The target is a PTS EIIB type-3 domain-containing protein from Eubacteriales.

Target sequence: MKKFLVICKNTGQATAFKRVVLEHSEDNNLPIKWFFADDKNYLNTISEEGVDLVLISPEVILIEKQIKEALDKKGIEYFSMKPIDFGLRRMEKLMPMLEPYINKQD

Starting antibody Fv, numbered sequentially along VH and along VL: VH: QVQLVQSGAEVKKPGASVKVSCKASGYSFIFYRSHWVRQAPGQRPEWMGWITPLNGETKYSQKFQDRVNLTRDTSASTVFMELINLRFEDTAIYYCIRLDPHDPWGQGTLVTVSS VL: EIVLTQSPLSLPVTLGQPASISCRSSQDFDEIYALYRMNWFQQRPGQSPRRLIYKLSRRASGVPDRFSGSGSGTDFTLRISRVEAEDIGVYYCMQTQKTPSTFGQGTRLEIK

Predicted starting complex, target first:
């Protein structure tokens, strides 16, 4: 079970993204536990849950550098989501970005 | 350009088994559940089961649970459906499907069971 | 498991007129997000099934806008606003809400 954290705000776009990614994960039986936190709480979530990957939404662009620095210090993998992928909830574009962070079993 | 390409038609005798392959391309194979559906002549389609390619987890229809086995080879982006102890009523077209939006079905594999 | 009951099973229509097909579920989908995973398929004579509608009301790629889906609770409907000759075939509802996924019996649409 992988643990992925999305750093976002409580906007309508973020709510829609959360709904779509959780639906996709359930529809496809993905062994991923999803977490969502804002720029004030993401470090607490990381400390409590021990996340494997952080997805940085465009909603926190103004502090993205600070977020990346904090994640680098903790040795946590991350990537920034493209605004179009987050805003239009493009699972076909997001899934390839997740592939390197998933353990494959044959 | 999502594609699902299935292996060719098979003719089998009662009691034999069949293994149908389905090669996927154009998407991140491990993140999408693969479903199998069959349609006997003149009948409604019938869901057989799904496999999660990432971890190999399966779920089967109760009707097929004792006779169907779904597997995958993630390095080849391929899923396999094996049906054992074939009967005449297993004559059908077997389809692999990704049931997410805009998904094509596989082209279908006719399995004919005759003596 | 969820049983889907379609009506009518046979539907003769006049070209250019509307058509409606009902699909009744044996269970309420009980969806917290009010998003029903109800699908509609069209099977033309001699062809594989083709998805028309997914997630209740969303048209699949390349499906004409004369096809629409709706419903809630246990009652679901496929509508064709103006029937064309190419619409001849059998229509199936399918639910992917709960395992095992199930299909309705089919509705045979024919031109009068």
């Amino acid at each position: 079970m992988k643990k992925f954290l999305v750093i976002c705000k409580n906007t309508g776009q973020a709510t829609a993204f959360k709904r779509v990614v959780l639906e996709h994960s359930e529809d496809n039986n993905l062994p991923i536990k999803w977490f969502f936190a804002d720029d004030k709480n993401y470090l607490n979530t990381i400390s409590e849950e021990g996340v494997d990957l952080v997805l940085i939404s465009p909603e926190v662009i103004l502090i993205e550098k600070q977020i990346k620095e904090a994640l680098d210090k903790k040795g946590i993998e991350y990537f920034s989501m493209k605004p179009i992928d987050f805003g239009l909830r493009r699972m076909e574009k997001l899934m390839p970005m997740l592939e390197p962070y998933i353990n494959k079993q044959d | 350009q999502v594609q699902l390409v299935q292996s060719g038609a098979e003719v089998k005798k009662p009691g034999a088994s069949v293994k149908v392959s389905c090669k996927a391309s154009g998407y991140s194979f491990i993140f999408y559940r693969s479903h199998w559906v069959r349609q006997a002549p003149g009948q409604r389609p019938e869901w057989m089961g799904w496999i999660t390619p990432l971890n190999g987890e399966t779920k089967y229809s109760q009707k097929f649970q004792d006779r169907v086995n779904l597997t995958r080879d993630t390095s080849a982006s391929t899923v396999f459906m094996e049906l054992i102890n074939l009967r005449f009523e297993d004559t059908a077209i077997y389809y692999c499907i990704r049931l997410d939006p805009h998904d094509p079905w596989g082209q279908g594999t006719l399995v004919t069971v005759s003596s | 498991e969820i049983v889907l009951t379609q009506s009518p099973l046979s539907l003769p229509v006049t070209l250019g007129q509307p058509a409606s097909i009902s699909c009744r579920s044996s269970q309420d989908f009980d969806e917290i997000y009010a998003l029903y995973r109800m699908n509609w398929f069209q099977q033309r004579p001699g062809q594989s099934p083709r998805r028309l509608i997914y997630k209740l009301s969303r048209r699949a790629s390349g499906v004409p806008d004369r096809f629409s889906g709706s419903g809630s609770g246990t009652d679901f409907t496929l509508r064709i606003s103006r029937v064309e000759a190419e619409d001849i075939g059998v229509y199936y509802c399918m639910q992917t809400q709960k395992t095992p996924s199930t299909f309705g019996q089919g509705t045979r649409l024919e031109i009068k």

All structures and effects on binding are computed estimates, and none has been tested at the bench.

In step 1, VH Phe31Val appears in the model to impair binding severely. In the starting design, this CDR-H1 ring rests against target Leu30, Met95, Leu98, Glu99 and Ile102, while its backbone hydrogen-bonds to target His24. The valine variant cannot be placed reliably on the target. Valine is hydrophobic too, but probably too short to span this largely nonpolar patch.

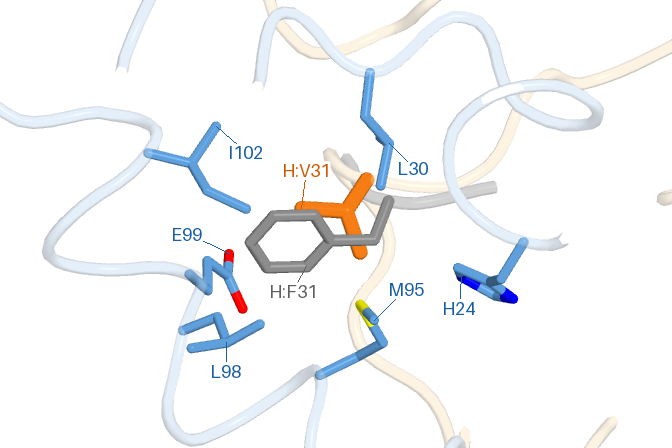
VH Phe31Val near target His24, Leu30, Met95, Leu98, Glu99 and Ile102, with the old side chain gray, the new one orange and target residues blue. Each close-up shows one of several predicted models, with close polar atoms joined by dashes; the description keeps to bonds found in a majority of the models.

In step 2, the VH Ser28Arg variant is predicted to perform worse against the target than the working design, still the starting sequence. The serine lies against target Met95, whereas arginine leaves the binding position uncertain. A long, charged side chain may be hard to accommodate at this close contact.

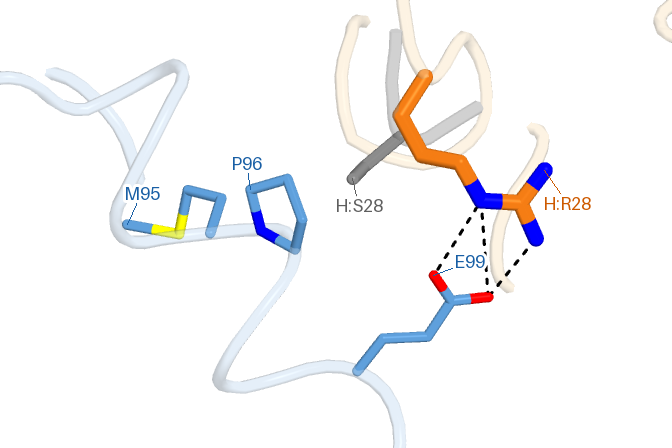
VH Ser28Arg beside target Met95, Pro96 and Glu99.

In step 3, VH Tyr32Phe is expected to make a much looser binder than the working design. The tyrosine sits against target His24 and Met95 and hydrogen-bonds to target Glu92. Phenylalanine yields no dependable model of the complex. Only the hydroxyl is removed, which suggests that a ring alone is not enough here.

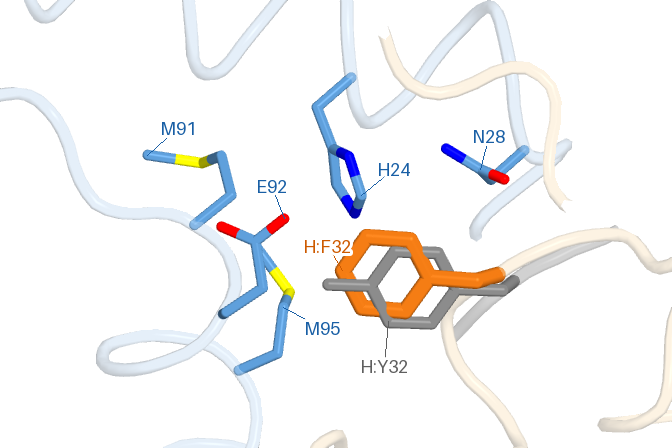
VH Tyr32Phe among target His24, Asn28, Glu92 and Met95.

In step 4, the VH Arg33Ala variant's predicted affinity increases greatly. The arginine touches target Asn28 and Asn29 and hydrogen-bonds to the backbone of target Asp27. Alanine keeps only the Asn28 contact, including a hydrogen bond from its own backbone.

The neighbors adjust. VH Thr52 and VH Glu57 lose their hydrogen bonds to target Asn29, and VH Thr52 bonds to the target Asn28 backbone instead. VH Ile30 now reaches target Ile102, and VH Asn55 meets target Pro31. Removing the bulky arginine plausibly lets CDR-H1 and CDR-H2 settle more snugly. This variant becomes the working design.

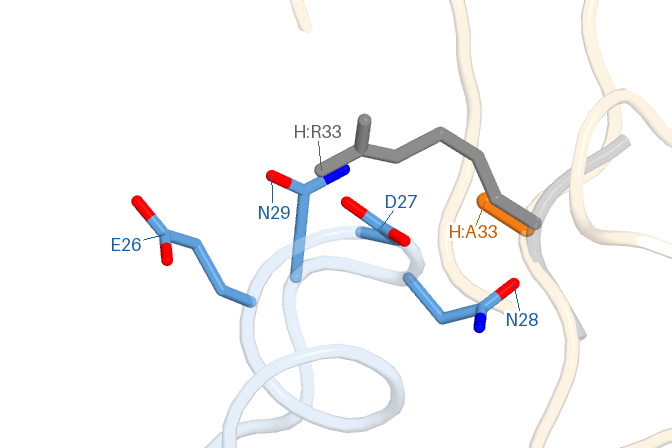
VH Arg33Ala beside target Asp27, Asn28 and Asn29.

In step 5, VH Thr52Val + VL Glu31Ser appears to have little effect on predicted binding. Valine resembles threonine in shape but lacks its hydroxyl, and it trades the hydrogen bond to the target Asn28 backbone for packing against target Asn29. VL position 31 has no lasting target contact with either residue. The pair is not kept.

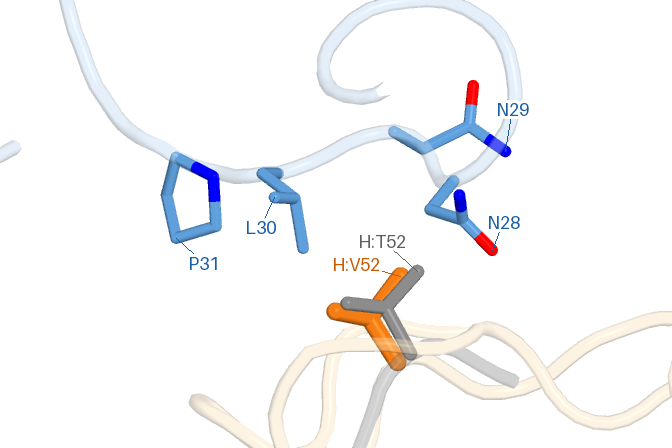
VH Thr52Val next to target Asn28, Asn29, Leu30 and Pro31.

In step 6, the VH Thr52Val + VL Asp30Leu variant performs on par with the working design in the model. Valine makes the same exchange, and neither residue at VL position 30 engages the target. Two similar results suggest that the threonine's hydrogen bond is replaceable. The working design stays as it is.

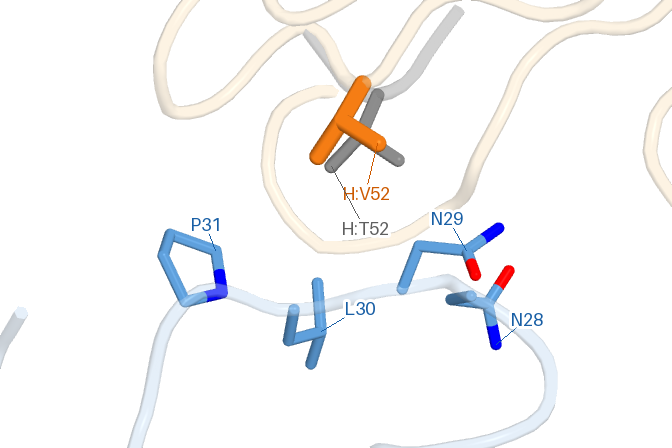
VH Thr52Val with target residues Asn28 through Pro31.

In step 7, VH His102Ile + VL Tyr36Arg is predicted to make the binder neither tighter nor looser. Neither position, in CDR-H3 and CDR-L1 respectively, holds a steady contact with the target before or after. A salt bridge from VL Arg58 to target Glu23 disappears at no evident net cost. The pair is set aside.

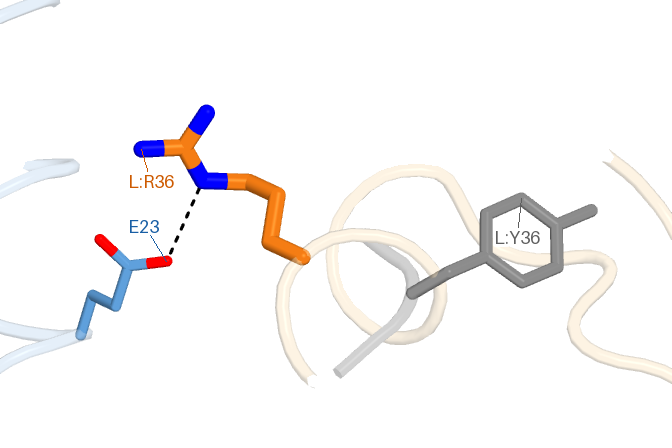
VL Tyr36Arg with target Glu23.

In step 8, the VH Tyr32Ser + VH Leu54Tyr variant's computed affinity falls sharply. In the working design, VH Tyr32 leans on target His24, and VH Leu54 covers target Pro31 and Ile102. The variant has no well-defined placement. Serine gives up the ring at one site while tyrosine may crowd the other, and their effects cannot be separated.

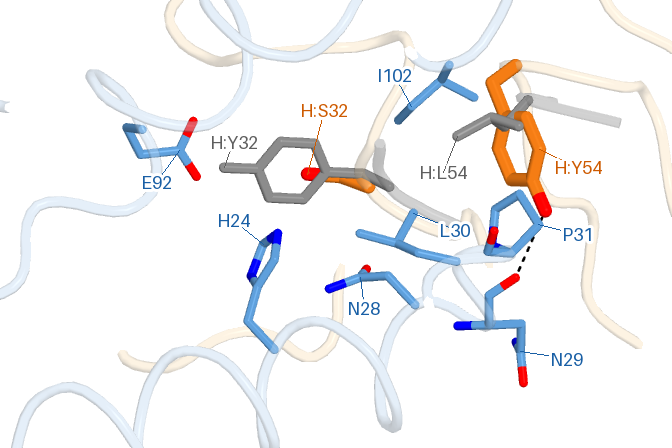
VH Tyr32Ser + VH Leu54Tyr around target His24, Asn28, Pro31 and Ile102.

In step 9, VH Tyr32His + VH Asp100Leu appears to impair modeled binding badly. Histidine keeps the contact with target His24, adds one with target Asn28, and hydrogen-bonds to target His24 and Glu92. VH Arg98 also gains a salt bridge to that glutamate. Leucine, however, cannot make the aspartate's hydrogen bonds to target His24 and Asn28, and only grazes the latter. VH Ser28 loses target Met95 and Glu99, and VH Ile30 loses target Ile102. Either change could be responsible, but bonding to target Glu92 does not make up for the losses.

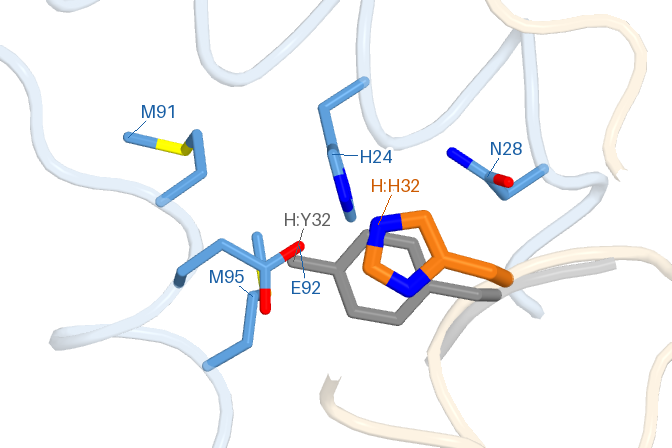
VH Tyr32His near target His24, Asn28, Glu92 and Met95.

In step 10, the VL Tyr36Arg variant is predicted to perform about as well as the working design. As in step 7, neither side chain settles against the target. The change looks neutral on its own and is not adopted here.

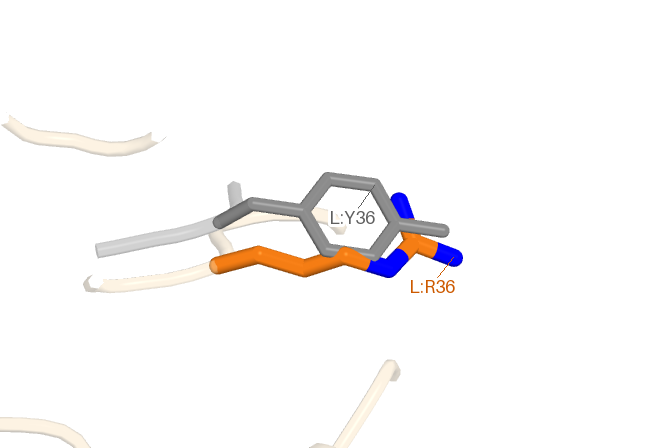
VL Tyr36Arg, with no target residue close enough to draw.

In step 11, VL Leu35Tyr is expected to leave the binder neither tighter nor looser. Both side chains lie against target Glu23, and the larger ring finds no new partner. Leucine stays.

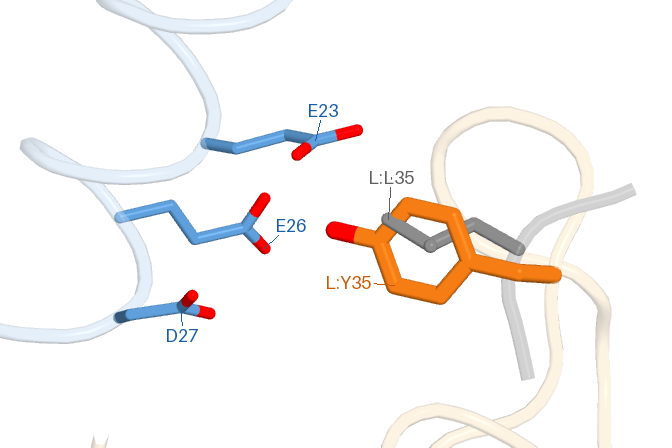
VL Leu35Tyr beside target Glu23, Glu26 and Asp27.

In step 12, the VH Ser28Lys + VH Phe31Lys variant's predicted affinity decreases steeply. The serine touches target Met95 and Pro96 and hydrogen-bonds to target Glu99, while the phenylalanine occupies its nonpolar patch. With the lysines, no reliable arrangement emerges. Despite the nearby glutamate, flexible charged chains probably suit this surface poorly, though either change could account for the drop.

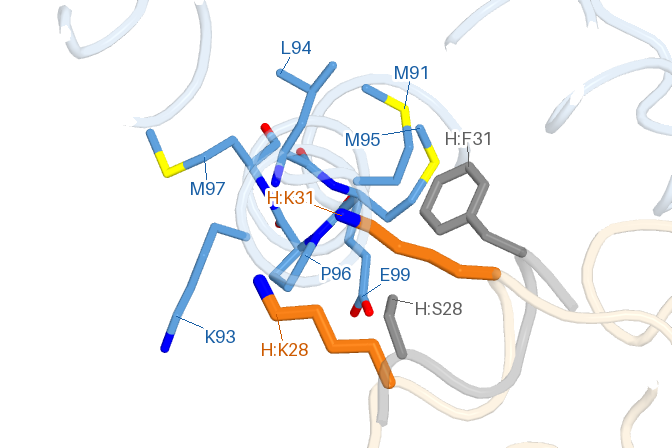
VH Ser28Lys + VH Phe31Lys laid onto the earlier design's pose, near target Leu94, Met95, Pro96 and Glu99.

In step 13, VL Tyr33Asp + VL Tyr36Arg appears to improve predicted binding. Neither tyrosine has a steady target contact, nor does the new arginine. The aspartate lies near target Glu26, a pairing of like charges that would normally repel, so the contacts do not explain the gain. Since the arginine alone is neutral in step 10, the aspartate seems to contribute, by itself or through the combination. Both changes enter the working design.

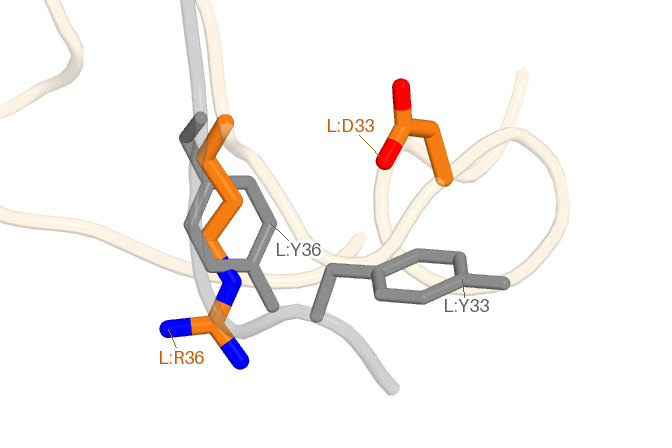
VL Tyr33Asp + VL Tyr36Arg, with the old binder laid onto the new pose and no target residue close enough to draw.

In step 14, the VH Phe31Leu + VL Arg37Ala variant performs far worse than the working design in the model. Leucine keeps most of the ring's contacts but misses target Leu98. VH Ser28, Ile30 and Asn55 also lose touch with target Pro96, Ile102 and Pro31, respectively. Alanine removes salt bridges to target Glu26 and Asp27, although VL Arg36 picks up the glutamate. Poorer packing and lost charge pairing may both contribute.

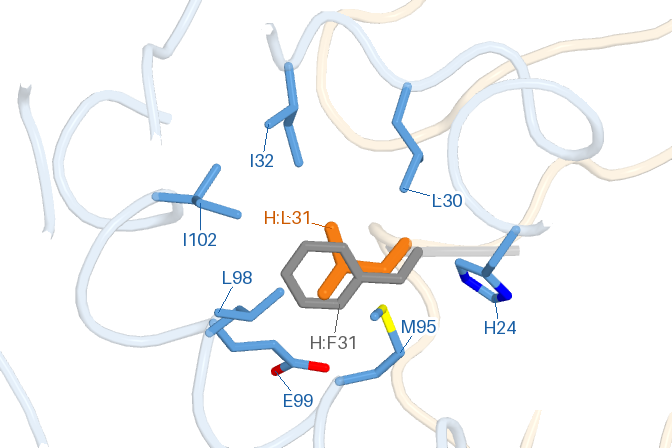
VH Phe31Leu among target Leu30, Met95, Leu98, Glu99 and Ile102.

In step 15, VH Phe31Arg + VH Asp100Ser is predicted to make a far looser binder. The variant's position on the target is unresolved. The aspartate only brushes target His24 and Asn28 in the current working design, so a charge in place of the well-packed ring is the likelier cause, although it is not isolated.

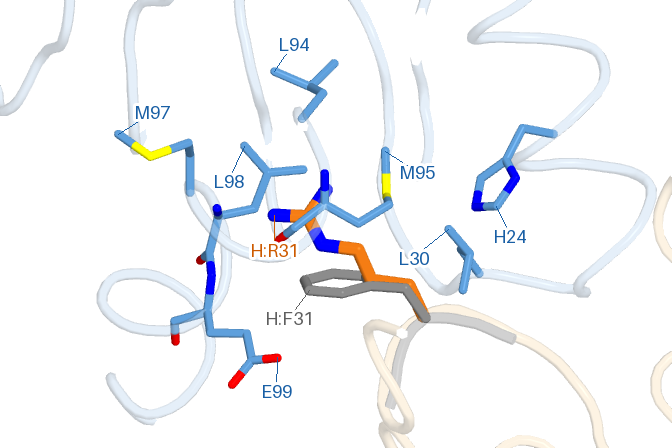
VH Phe31Arg laid onto the earlier design's pose, near target His24, Leu30, Met95 and Leu98.

In step 16, the VL Lys55His + VL Arg58Tyr variant's expected affinity drops markedly. In CDR-L2, the lysine forms salt bridges with target Glu23 and Asp27, which the shorter, mostly neutral histidine scarcely reaches. The arginine pairs with target Glu23 but also sits near the like-charged target Arg19, and tyrosine engages neither. Losing positive charge opposite this acidic helix probably outweighs any relief from repulsion.

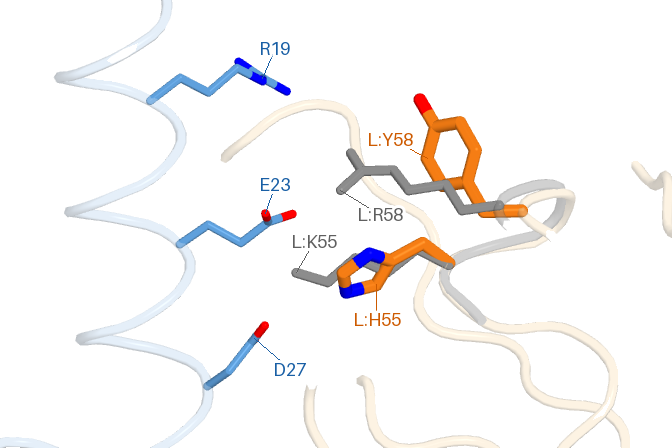
VL Lys55His + VL Arg58Tyr facing target Arg19, Glu23 and Asp27.

In step 17, VH Phe31Tyr appears to impair computed binding heavily. Tyrosine keeps the backbone bond to target His24 and the contact with target Met95, but gives up target Leu30, Leu98 and Ile102. It instead touches target Pro96 and hydrogen-bonds to target Glu99. VH Ser28 loses its hold on target Met95, Pro96 and Glu99, while VH Tyr32 gains target Asn28. The hydroxyl seems to draw the ring out of the nonpolar patch, consistent with a site that needs both size and hydrophobicity.

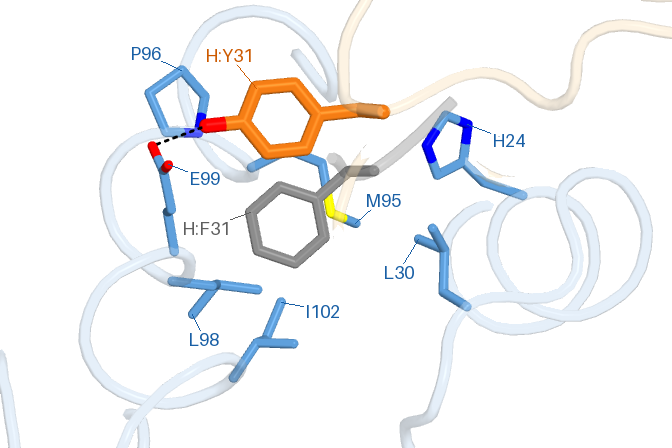
VH Phe31Tyr among target Leu30, Met95, Pro96, Leu98, Glu99 and Ile102.

In step 18, the VH Ser34Ile + VL Met38Phe variant is predicted to perform better than the working design. Neither position contacts the target steadily, before or after. However, VL Arg36 now lies against target Glu23 and forms salt bridges with it and target Glu26. VL Asp33 and VL Arg58 no longer sit near like charges, while VL Lys55 loses its bridge to target Asp27. The larger hydrophobic residues may reposition the loops from within, but neither can be credited alone. Both are kept.

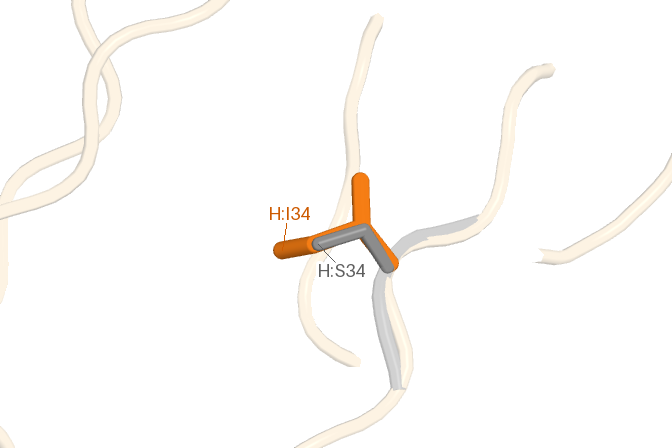
VH Ser34Ile, with no target residue close enough to draw.

The best design overall carries VH Arg33Ala + VH Ser34Ile + VL Tyr33Asp + VL Tyr36Arg + VL Met38Phe. Its interface is modeled with confidence, and it is predicted to bind far better than the starting Fv.

Final sequence: VH: QVQLVQSGAEVKKPGASVKVSCKASGYSFIFYAIHWVRQAPGQRPEWMGWITPLNGETKYSQKFQDRVNLTRDTSASTVFMELINLRFEDTAIYYCIRLDPHDPWGQGTLVTVSS VL: EIVLTQSPLSLPVTLGQPASISCRSSQDFDEIDALRRFNWFQQRPGQSPRRLIYKLSRRASGVPDRFSGSGSGTDFTLRISRVEAEDIGVYYCMQTQKTPSTFGQGTRLEIK

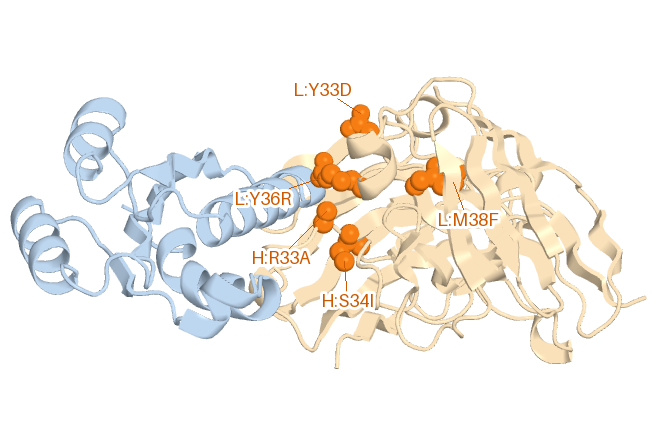
The whole final complex, with the target pale blue, the binder pale orange and side chains that differ from the start as orange spheres.

For this target, the predictions favor phenylalanine at VH 31, set against target Leu30, Met95, Leu98 and Ile102. Around it they favor a small serine at VH 28, tyrosine at VH 32, and the nonpolar VH Ile30 and Leu54 covering target Ile102. VH 33 does much better as alanine than as arginine beside target Asn28, while VH 52 seems to accept threonine or valine.

Opposite target Glu23, Glu26 and Asp27, the models favor positive VL side chains. VL Arg36 and Arg37 make the final salt bridges, and VL Lys55 and Arg58 are best retained, since replacing them together is costly. Positions without direct contact, such as VH 34 and VL 38, may help indirectly.

The predictions argue against smaller, charged or hydroxyl-bearing replacements for VH Phe31, long basic residues at VH 28, removing the hydroxyl of VH Tyr32, and gaining hydrogen bonds at the expense of nonpolar packing.